# Mutating a nanobody against a Streptomyces Roadblock/LAMTOR2 domain-containing protein

Target sequence: MLAQNPGALVICDFLIGQEDVVVHTVATRERQAINPLAPAIQQQAGLDLEALSAYLKQAGEAGAGKPVVTASGNVAAVRLKLEGKGDAFLVVAVGDRPGAQDSARVSALAKALASQVR

Starting nanobody, numbered sequentially along the chain: EVQLQASGGGLVQPGGSLRLSCAASGITIRYYNMSWYRQAPGKQREVVATIFSGGITLYQDSVEGRFTISRDMAKNTVYLQMNSLKPEDTAVYFCNAWLIRDRVLDYWGQGTQVTVSS

Here is the predicted structure of the unmutated complex.
């Protein structure tokens, strides 16, 4: 059992208008599902380790179905509702740099995508 | 109950090395994210390195390439190997164990002083 990677990781790319959208979905049995996504969140939102650490705690506490957008405005993480044991997260990144997007749009997109994933 | 005992600090010349140890009891470090923080006089505490429960490591930019976080599951101990030390690394170093499920579980050890001076 490889502790570094989740049991299931799905990455999807799309274009919405002229913006690239990258979606990561991770599910794990016992570990926090957001942890394997930390490097991607850091890179896409342009966070230093301090800001990343604070963000992971905030997103992990928010409750299932409640997206948390990075201060950069372009990345949102949301815990997914699971019927069984385990944990799952979805992260959406919009655009190619911090500050390119309205955080409300990114939050709404994350929430919509989270409702479609089971 | 939960105790994190940091040790290994001391006085060292620039360019030198130290290894900090954080022995944990009351928790199993395999299931926790483990971080090293430091606090210099008059400054805010800052995160230096994190090893996530799954094994992924991330570093503050100023120490990447010089510091290495690692752990020994059998000894329930996390380490910070600090090489090429600089005067600006002078600080009290703290070990932190944290985990986010329904709420933040966040434990801190006492600090160990690292002084880099000619």
């Amino acid at each position: 059992m490889l502790a570094q990677n989740p049991g299931a990781l799905v990455i999807c790319d799309f274009l919405i208008g002229q913006e690239d959208v990258v979606v990561h979905t991770v599910a794990t049995r016992e570990r926090q599902a957001i942890n394997p996504l930390a490097p991607a969140i850091q890179q896409q939102a342009g966070l230093d380790l301090e800001a990343l650490s604070a963000y992971l705690k905030q997103a992990g506490e928010a409750g299932a179905g409640k997206p948390v957008v990075t201060a950069s405005g372009n990345v949102a993480a949301v815990r997914l509702k699971l019927e069984g044991k385990g944990d799952a997260f979805l992260v959406v990144a919009v655009g190619d740099r911090p500050g390119a997007q309205d955080s409300a749009r990114v939050s709404a997109l994350a929430k919509a995508l989270a409702s479609q994933v089971r | 109950e939960v105790q994190l005992q940091a040790s290994g600090g001391g006085l060292v010349q620039p360019g030198g090395s130290l290894r900090l140890s954080c022995a944990a009891s009351g928790i199993t470090i395999r299931y926790y994210n483990m971080s090293w923080y430091r606090q210099a006089p008059g400054k805010q505490r800052e995160v230096v390195a994190t090893i996530f429960s799954g094994g992924i490591t991330l570093y503050q930019d100023s120490v990447e390439g010089r510091f290495t976080i690692s752990r020994d599951m059998a000894k329930n101990t996390v380490y910070l190997q600090m090489n090429s030390l600089k005067p600006e690394d002078t600080a009290v170093y703290f070990c932190n164990a944290w985990l986010i499920r329904d709420r933040v579980l966040d434990y801190w050890g006492q600090g160990t002083q690292v002084t880099v001076s000619s």

All structures and binding outcomes here were computed, and none was checked by experiment.

## 1. V104H

The starting nanobody was the first template, meaning the best design so far. Its CDR3 mutation V104H was predicted to impair binding severely. Valine had rested against target K57 and E61, with a backbone hydrogen bond to E61. With histidine, no reliable complex was modelled, perhaps because a larger, polar ring fitted poorly against this helical surface.

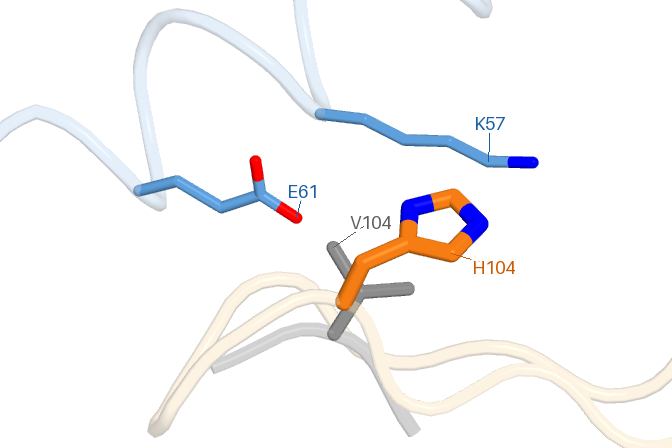
V104H beside target K57 and E61, with the old side chain gray, the new one orange and target residues blue. The close-ups each come from a single predicted structure, whose polar contacts are dashed; only those that persist from model to model count as bonds in the text.

## 2. I56Y

With I56Y in CDR2, predicted binding was greatly reduced. Isoleucine had lain against target P36 and P39, whose rings offer a nonpolar surface. The variant had no dependable pose, so crowding by the bulkier tyrosine was only a possible explanation.

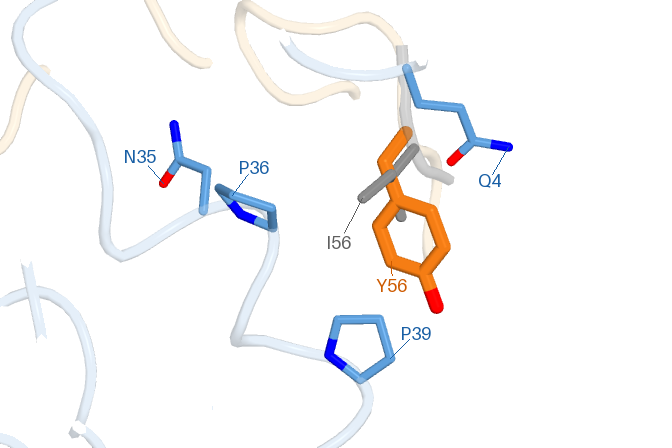
I56Y with target N35, P36 and P39.

## 3. F52Y

The CDR2 mutation F52Y was predicted to diminish binding sharply. Phenylalanine had nestled against target N35, A38 and L56, and the variant could not be placed with confidence. Tyrosine adds only a hydroxyl, which these particular surroundings may have accommodated poorly.

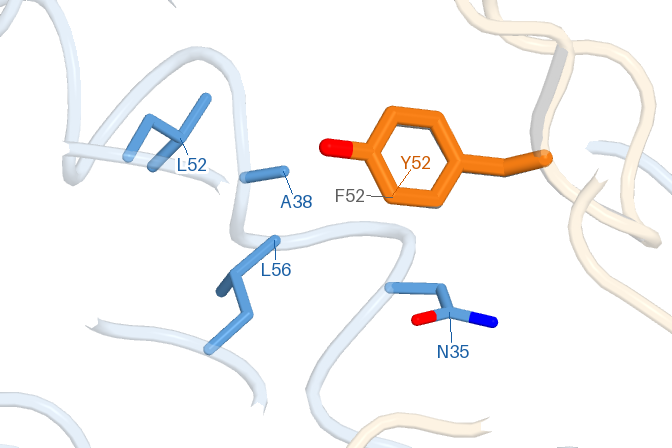
F52Y laid onto the template's pose, with target N35, A38, L52 and L56.

## 4. F52T and Y59D

Combining F52T and Y59D in CDR2 greatly reduced predicted binding. Threonine removed the ring that had met target N35, A38 and L56, while aspartate put a charge where tyrosine had grazed target L49. No credible pose emerged. Lost nonpolar contact was a plausible cause, but the mutations' effects could not be separated.

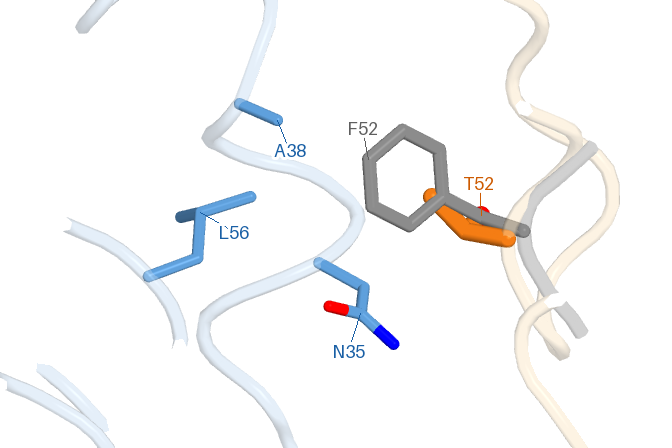
F52T with target N35, A38 and L56.

## 5. V104I

V104I was predicted to impair binding. Isoleucine kept valine's contacts with target K57 and E61, but the backbone hydrogen bond to E61 disappeared. Elsewhere, binder S53 gained a hydrogen bond to target Q32. Together with V104H, this suggested that position 104 had little room for anything larger than valine.

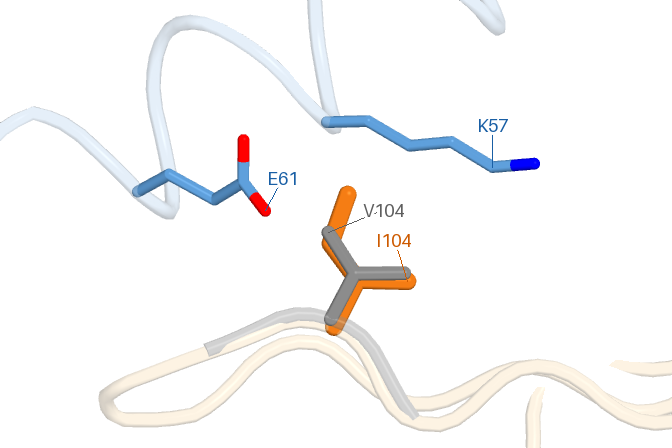
V104I with target K57 and E61.

## 6. I100R

Predicted binding fell steeply with I100R in CDR3. Isoleucine had sat against target K57 and G60, where the lack of a glycine side chain lets a nonpolar group approach the helix closely. Arginine yielded no trustworthy pose. Its length, or its positive charge near K57, may have been responsible.

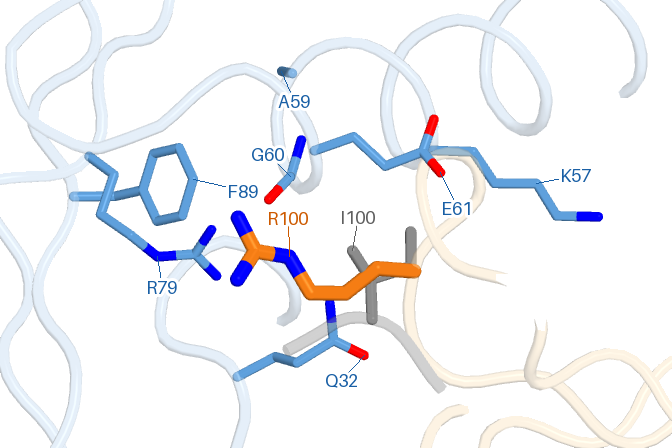
I100R laid onto the template's pose, with target residues including K57, G60, E61 and R79.

## 7. R30L and I56L

Together, R30L in CDR1 and I56L were predicted to diminish binding greatly. R30L removed a like-charge encounter with target R31, and the leucine made no lasting contact in its place. At binder position 56, leucine still reached target P39 but lost P36. This hinted, as I56Y had, that isoleucine's shape suited the prolines, although R30L could also have contributed.

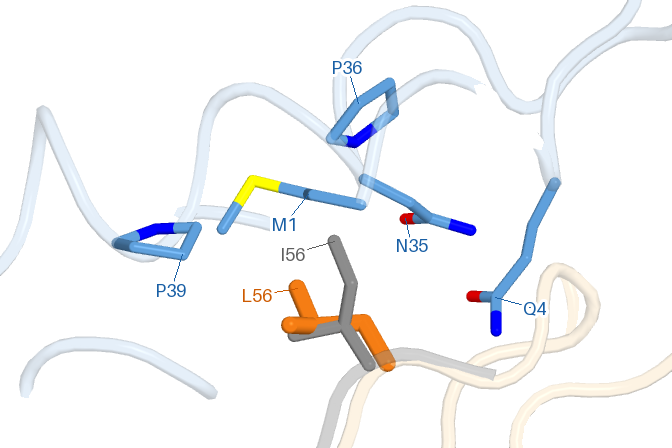
I56L with target N35, P36 and P39.

## 8. T50Q and F52Y

When T50Q accompanied F52Y in CDR2, predicted binding was essentially unchanged, and the template was retained. Threonine had only brushed target L49, whereas glutamine lay against it and hydrogen-bonded to target S53. Tyrosine preserved phenylalanine's contacts with target N35, A38 and L56, and the binder's own S53 gained hydrogen bonds to target Q32 and N35.

Since F52Y alone had fared so poorly, T50Q evidently compensated for it, perhaps through the added anchoring of its longer, polar side chain.

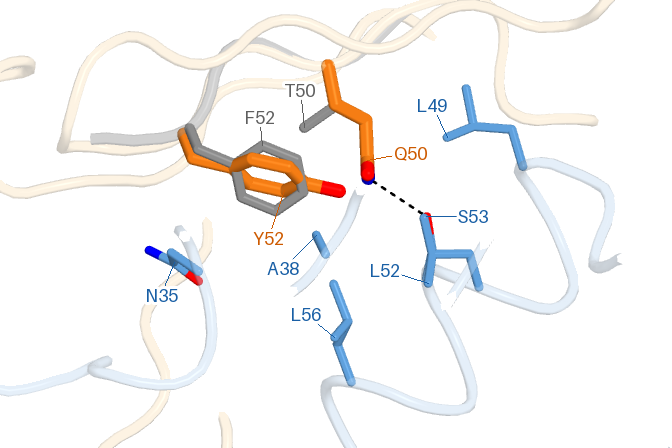
T50Q and F52Y with target N35, A38, L49, S53 and L56.

## 9. F52W

F52W was predicted to impair binding strongly. No convincing complex formed once tryptophan replaced the phenylalanine facing target N35, A38 and L56. The site appeared to suit a single ring, with the fused rings of tryptophan probably too broad.

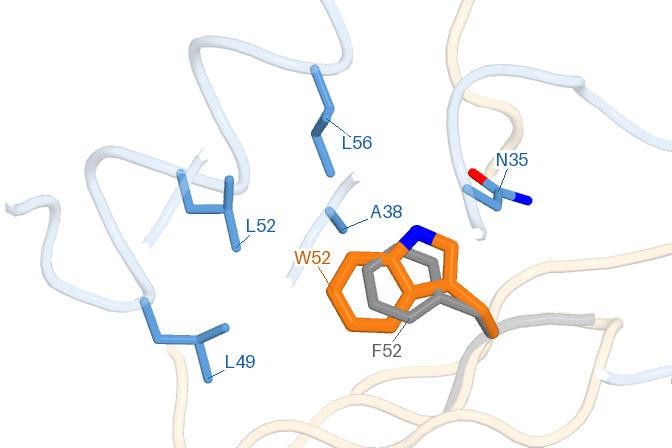
F52W laid onto the template's pose, with target N35, A38, L49 and L56.

## 10. T50D and S53T

The CDR2 pair T50D and S53T left predicted binding greatly reduced. In the template, T50 had lightly touched target L49, and binder S53 had skimmed target R31 and N35. The variant's pose was unresolved. Aspartate may have been costly beside a leucine, or threonine's extra methyl may have crowded its neighbors.

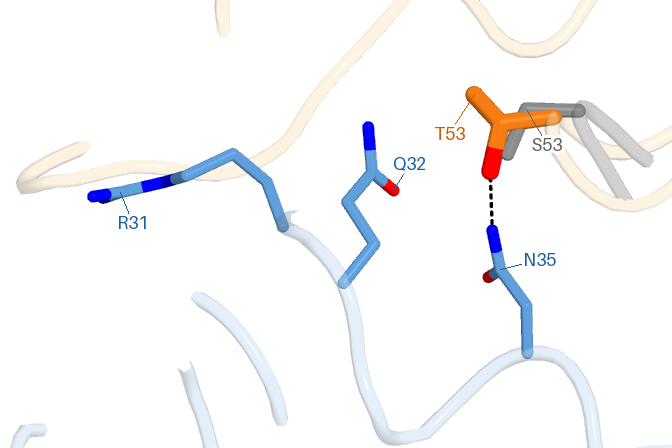
S53T with target R31, Q32 and N35.

## 11. L99A

L99A in CDR3 was predicted to boost binding, and this variant became the template. Leucine had pressed against target Q32, which alanine scarcely reached. Meanwhile, binder S53 gained hydrogen bonds to target Q32 and N35.

Trimming a hydrophobic side chain may have let this polar stretch of the target settle against the nanobody. The S53 bonds were unlikely to be the whole explanation, since they had also appeared in variant 8 without a net gain.

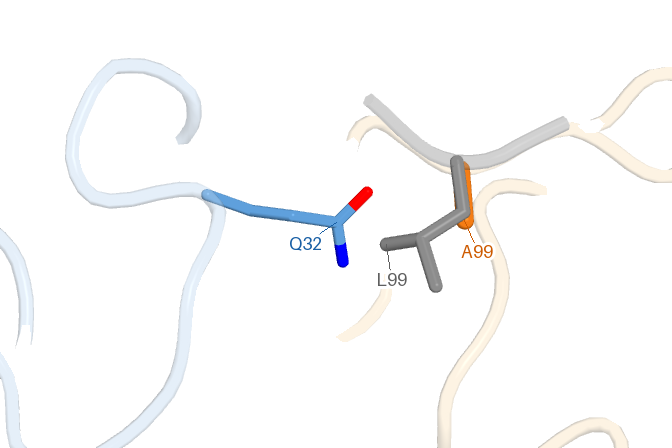
L99A with target Q32.

## 12. Y31P and I100Q

Predicted binding was reduced by Y31P in CDR1 combined with I100Q. Position 31 exchanged tyrosine's contact with target E30 for a backbone hydrogen bond to target Q32. In the new template, I100 had lain against target L56 and G60, with its backbone bonded to Q32. Glutamine kept that bond and the G60 contact, touched Q32 and I34, and hydrogen-bonded to N35, but lost L56. Binder V104 also lost its backbone bond to target E61.

The new polar contacts apparently did not repay these losses, though neither mutation was tested alone.

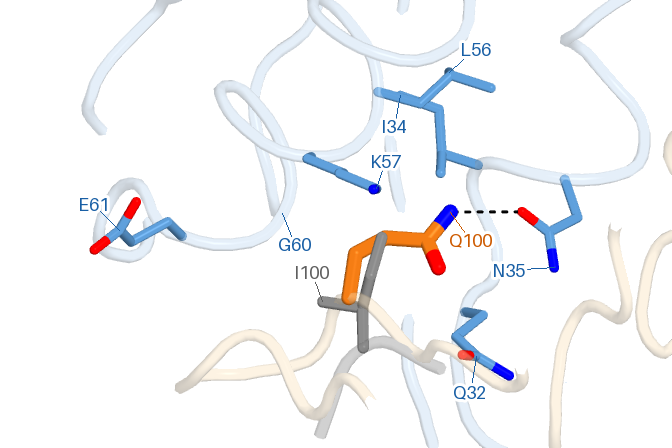
I100Q with target Q32, I34, N35, L56 and G60.

## 13. G54N and R101G

With G54N in CDR2 and R101G in CDR3, predicted binding was improved, and both were carried into the template. G54 had made no persistent contact, while asparagine lightly met target N35 and P36. R101 had skirted target R31 and Q32, whereas glycine formed a backbone hydrogen bond to R79 on a target strand. The I100 backbone also bonded to R79, and binder D106 gained a salt bridge with target K57.

Glycine's flexibility and the removal of a positive charge near target arginines may have helped CDR3 settle, but a contribution from G54N could not be excluded. V104 lost its backbone bond to target E61, so that bond was evidently dispensable here.

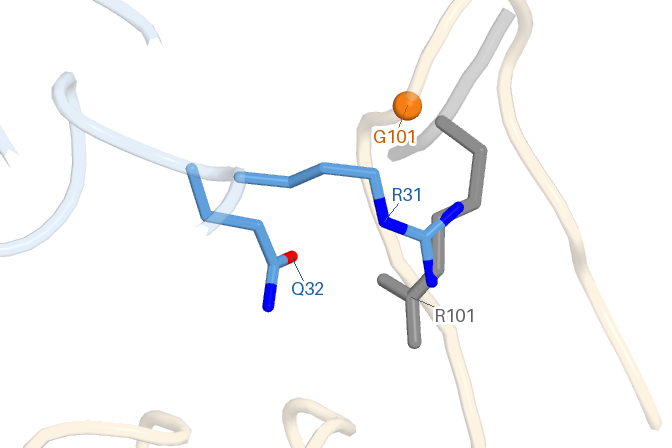
R101G with target R31 and Q32.

## 14. S53R and G101E

Introducing S53R and G101E was predicted to diminish binding drastically. Arginine gave up serine's hydrogen bonds to target Q32 and N35 for contact and a salt bridge with target E30. Glutamate kept the backbone bond to target R79 and lay against target R31, forming a salt bridge. However, binder R30 lost the salt bridge it had by then formed with E30, and binder W98 lost contact with target L56.

Exposed charge pairs often yield little net energy, and these seemed to displace more useful interactions.

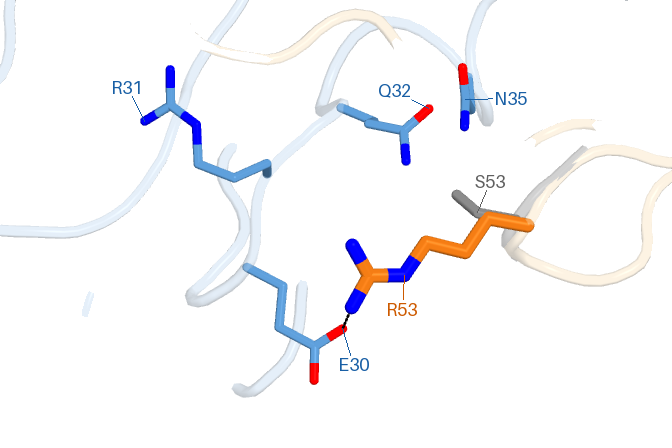
S53R with target E30, R31, Q32 and N35.

## 15. Y32I and A99S

Y32I in CDR1 together with A99S reduced predicted binding. Both positions made only marginal contact with target Q32, before and after. Binder I100 gained contact with target K57, but W98 lost target L56 and G101 lost its backbone bond to target R79. The effect thus seemed indirect, perhaps a shift of CDR3, and could not be assigned to either mutation.

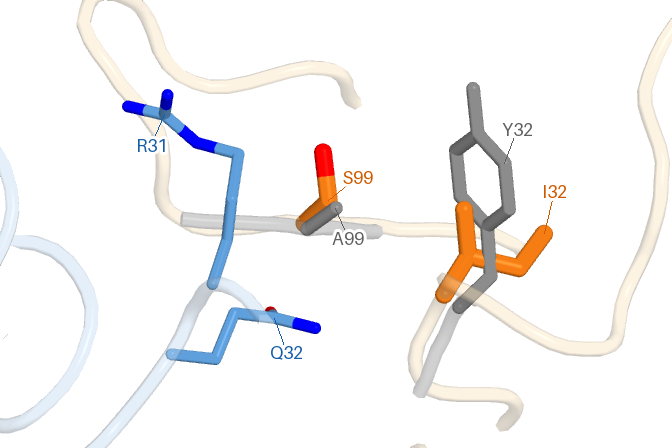
Y32I and A99S with target R31 and Q32.

## 16. R103K

R103K in CDR3 left predicted binding about the same and was not adopted. Neither arginine nor lysine engaged the target consistently, and the exchange preserved the positive charge.

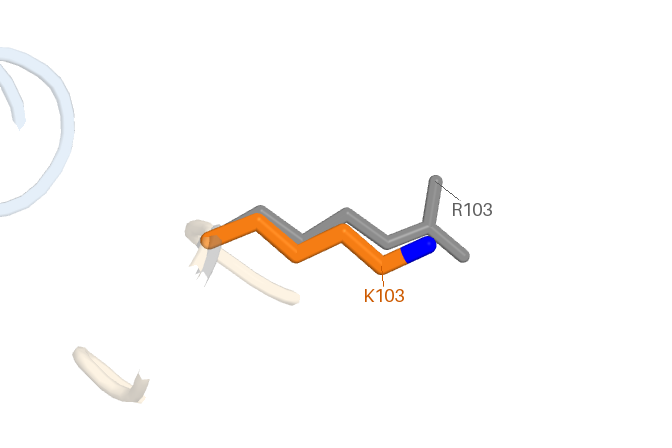
R103K, with no target residue close enough to be drawn.

## The final design and the target's preferences

The best design was variant 13, carrying G54N, L99A and R101G. Its interface was modelled with confidence, and its predicted binding was improved over the start.

Final sequence: EVQLQASGGGLVQPGGSLRLSCAASGITIRYYNMSWYRQAPGKQREVVATIFSNGITLYQDSVEGRFTISRDMAKNTVYLQMNSLKPEDTAVYFCNAWAIGDRVLDYWGQGTQVTVSS

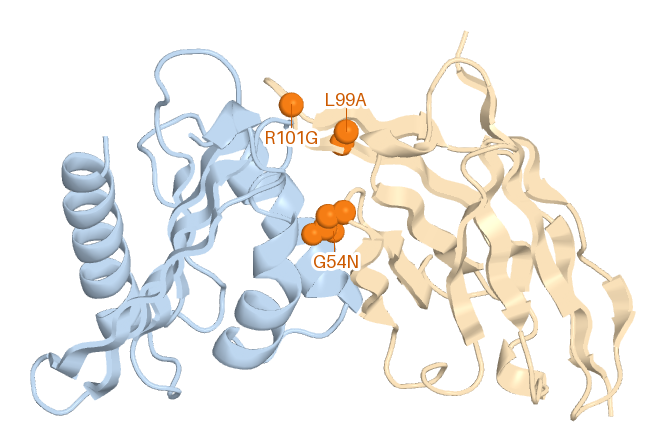
The final complex, with the target pale blue, the binder pale orange and side chains that differ from the start as orange spheres.

Along the target's helices, the predictions favored closely fitting nonpolar side chains: binder F52 against N35, A38 and L56; I56 against P36 and P39; I100 against L56 and G60; and V104 against K57 and E61. Binder V47 and L58 covered target L49, and W98 met target L56 and K57, although these were never mutated.

Around this core, the predictions favored small residues and polar contacts. Binder N33 and S53 hydrogen-bonded to target Q32 and N35, alanine outperformed leucine at 99, and the backbone of I100 and G101 engaged target R79. Binder R30 and D106 paired with target E30 and K57, respectively.

The predictions argued against enlarging binder positions 56 and 104, placing arginine at 100, or using tryptophan at 52, where tyrosine was tolerated only alongside Q50. They also disfavored adding salt bridges at the expense of existing hydrogen bonds and nonpolar contact with target L56.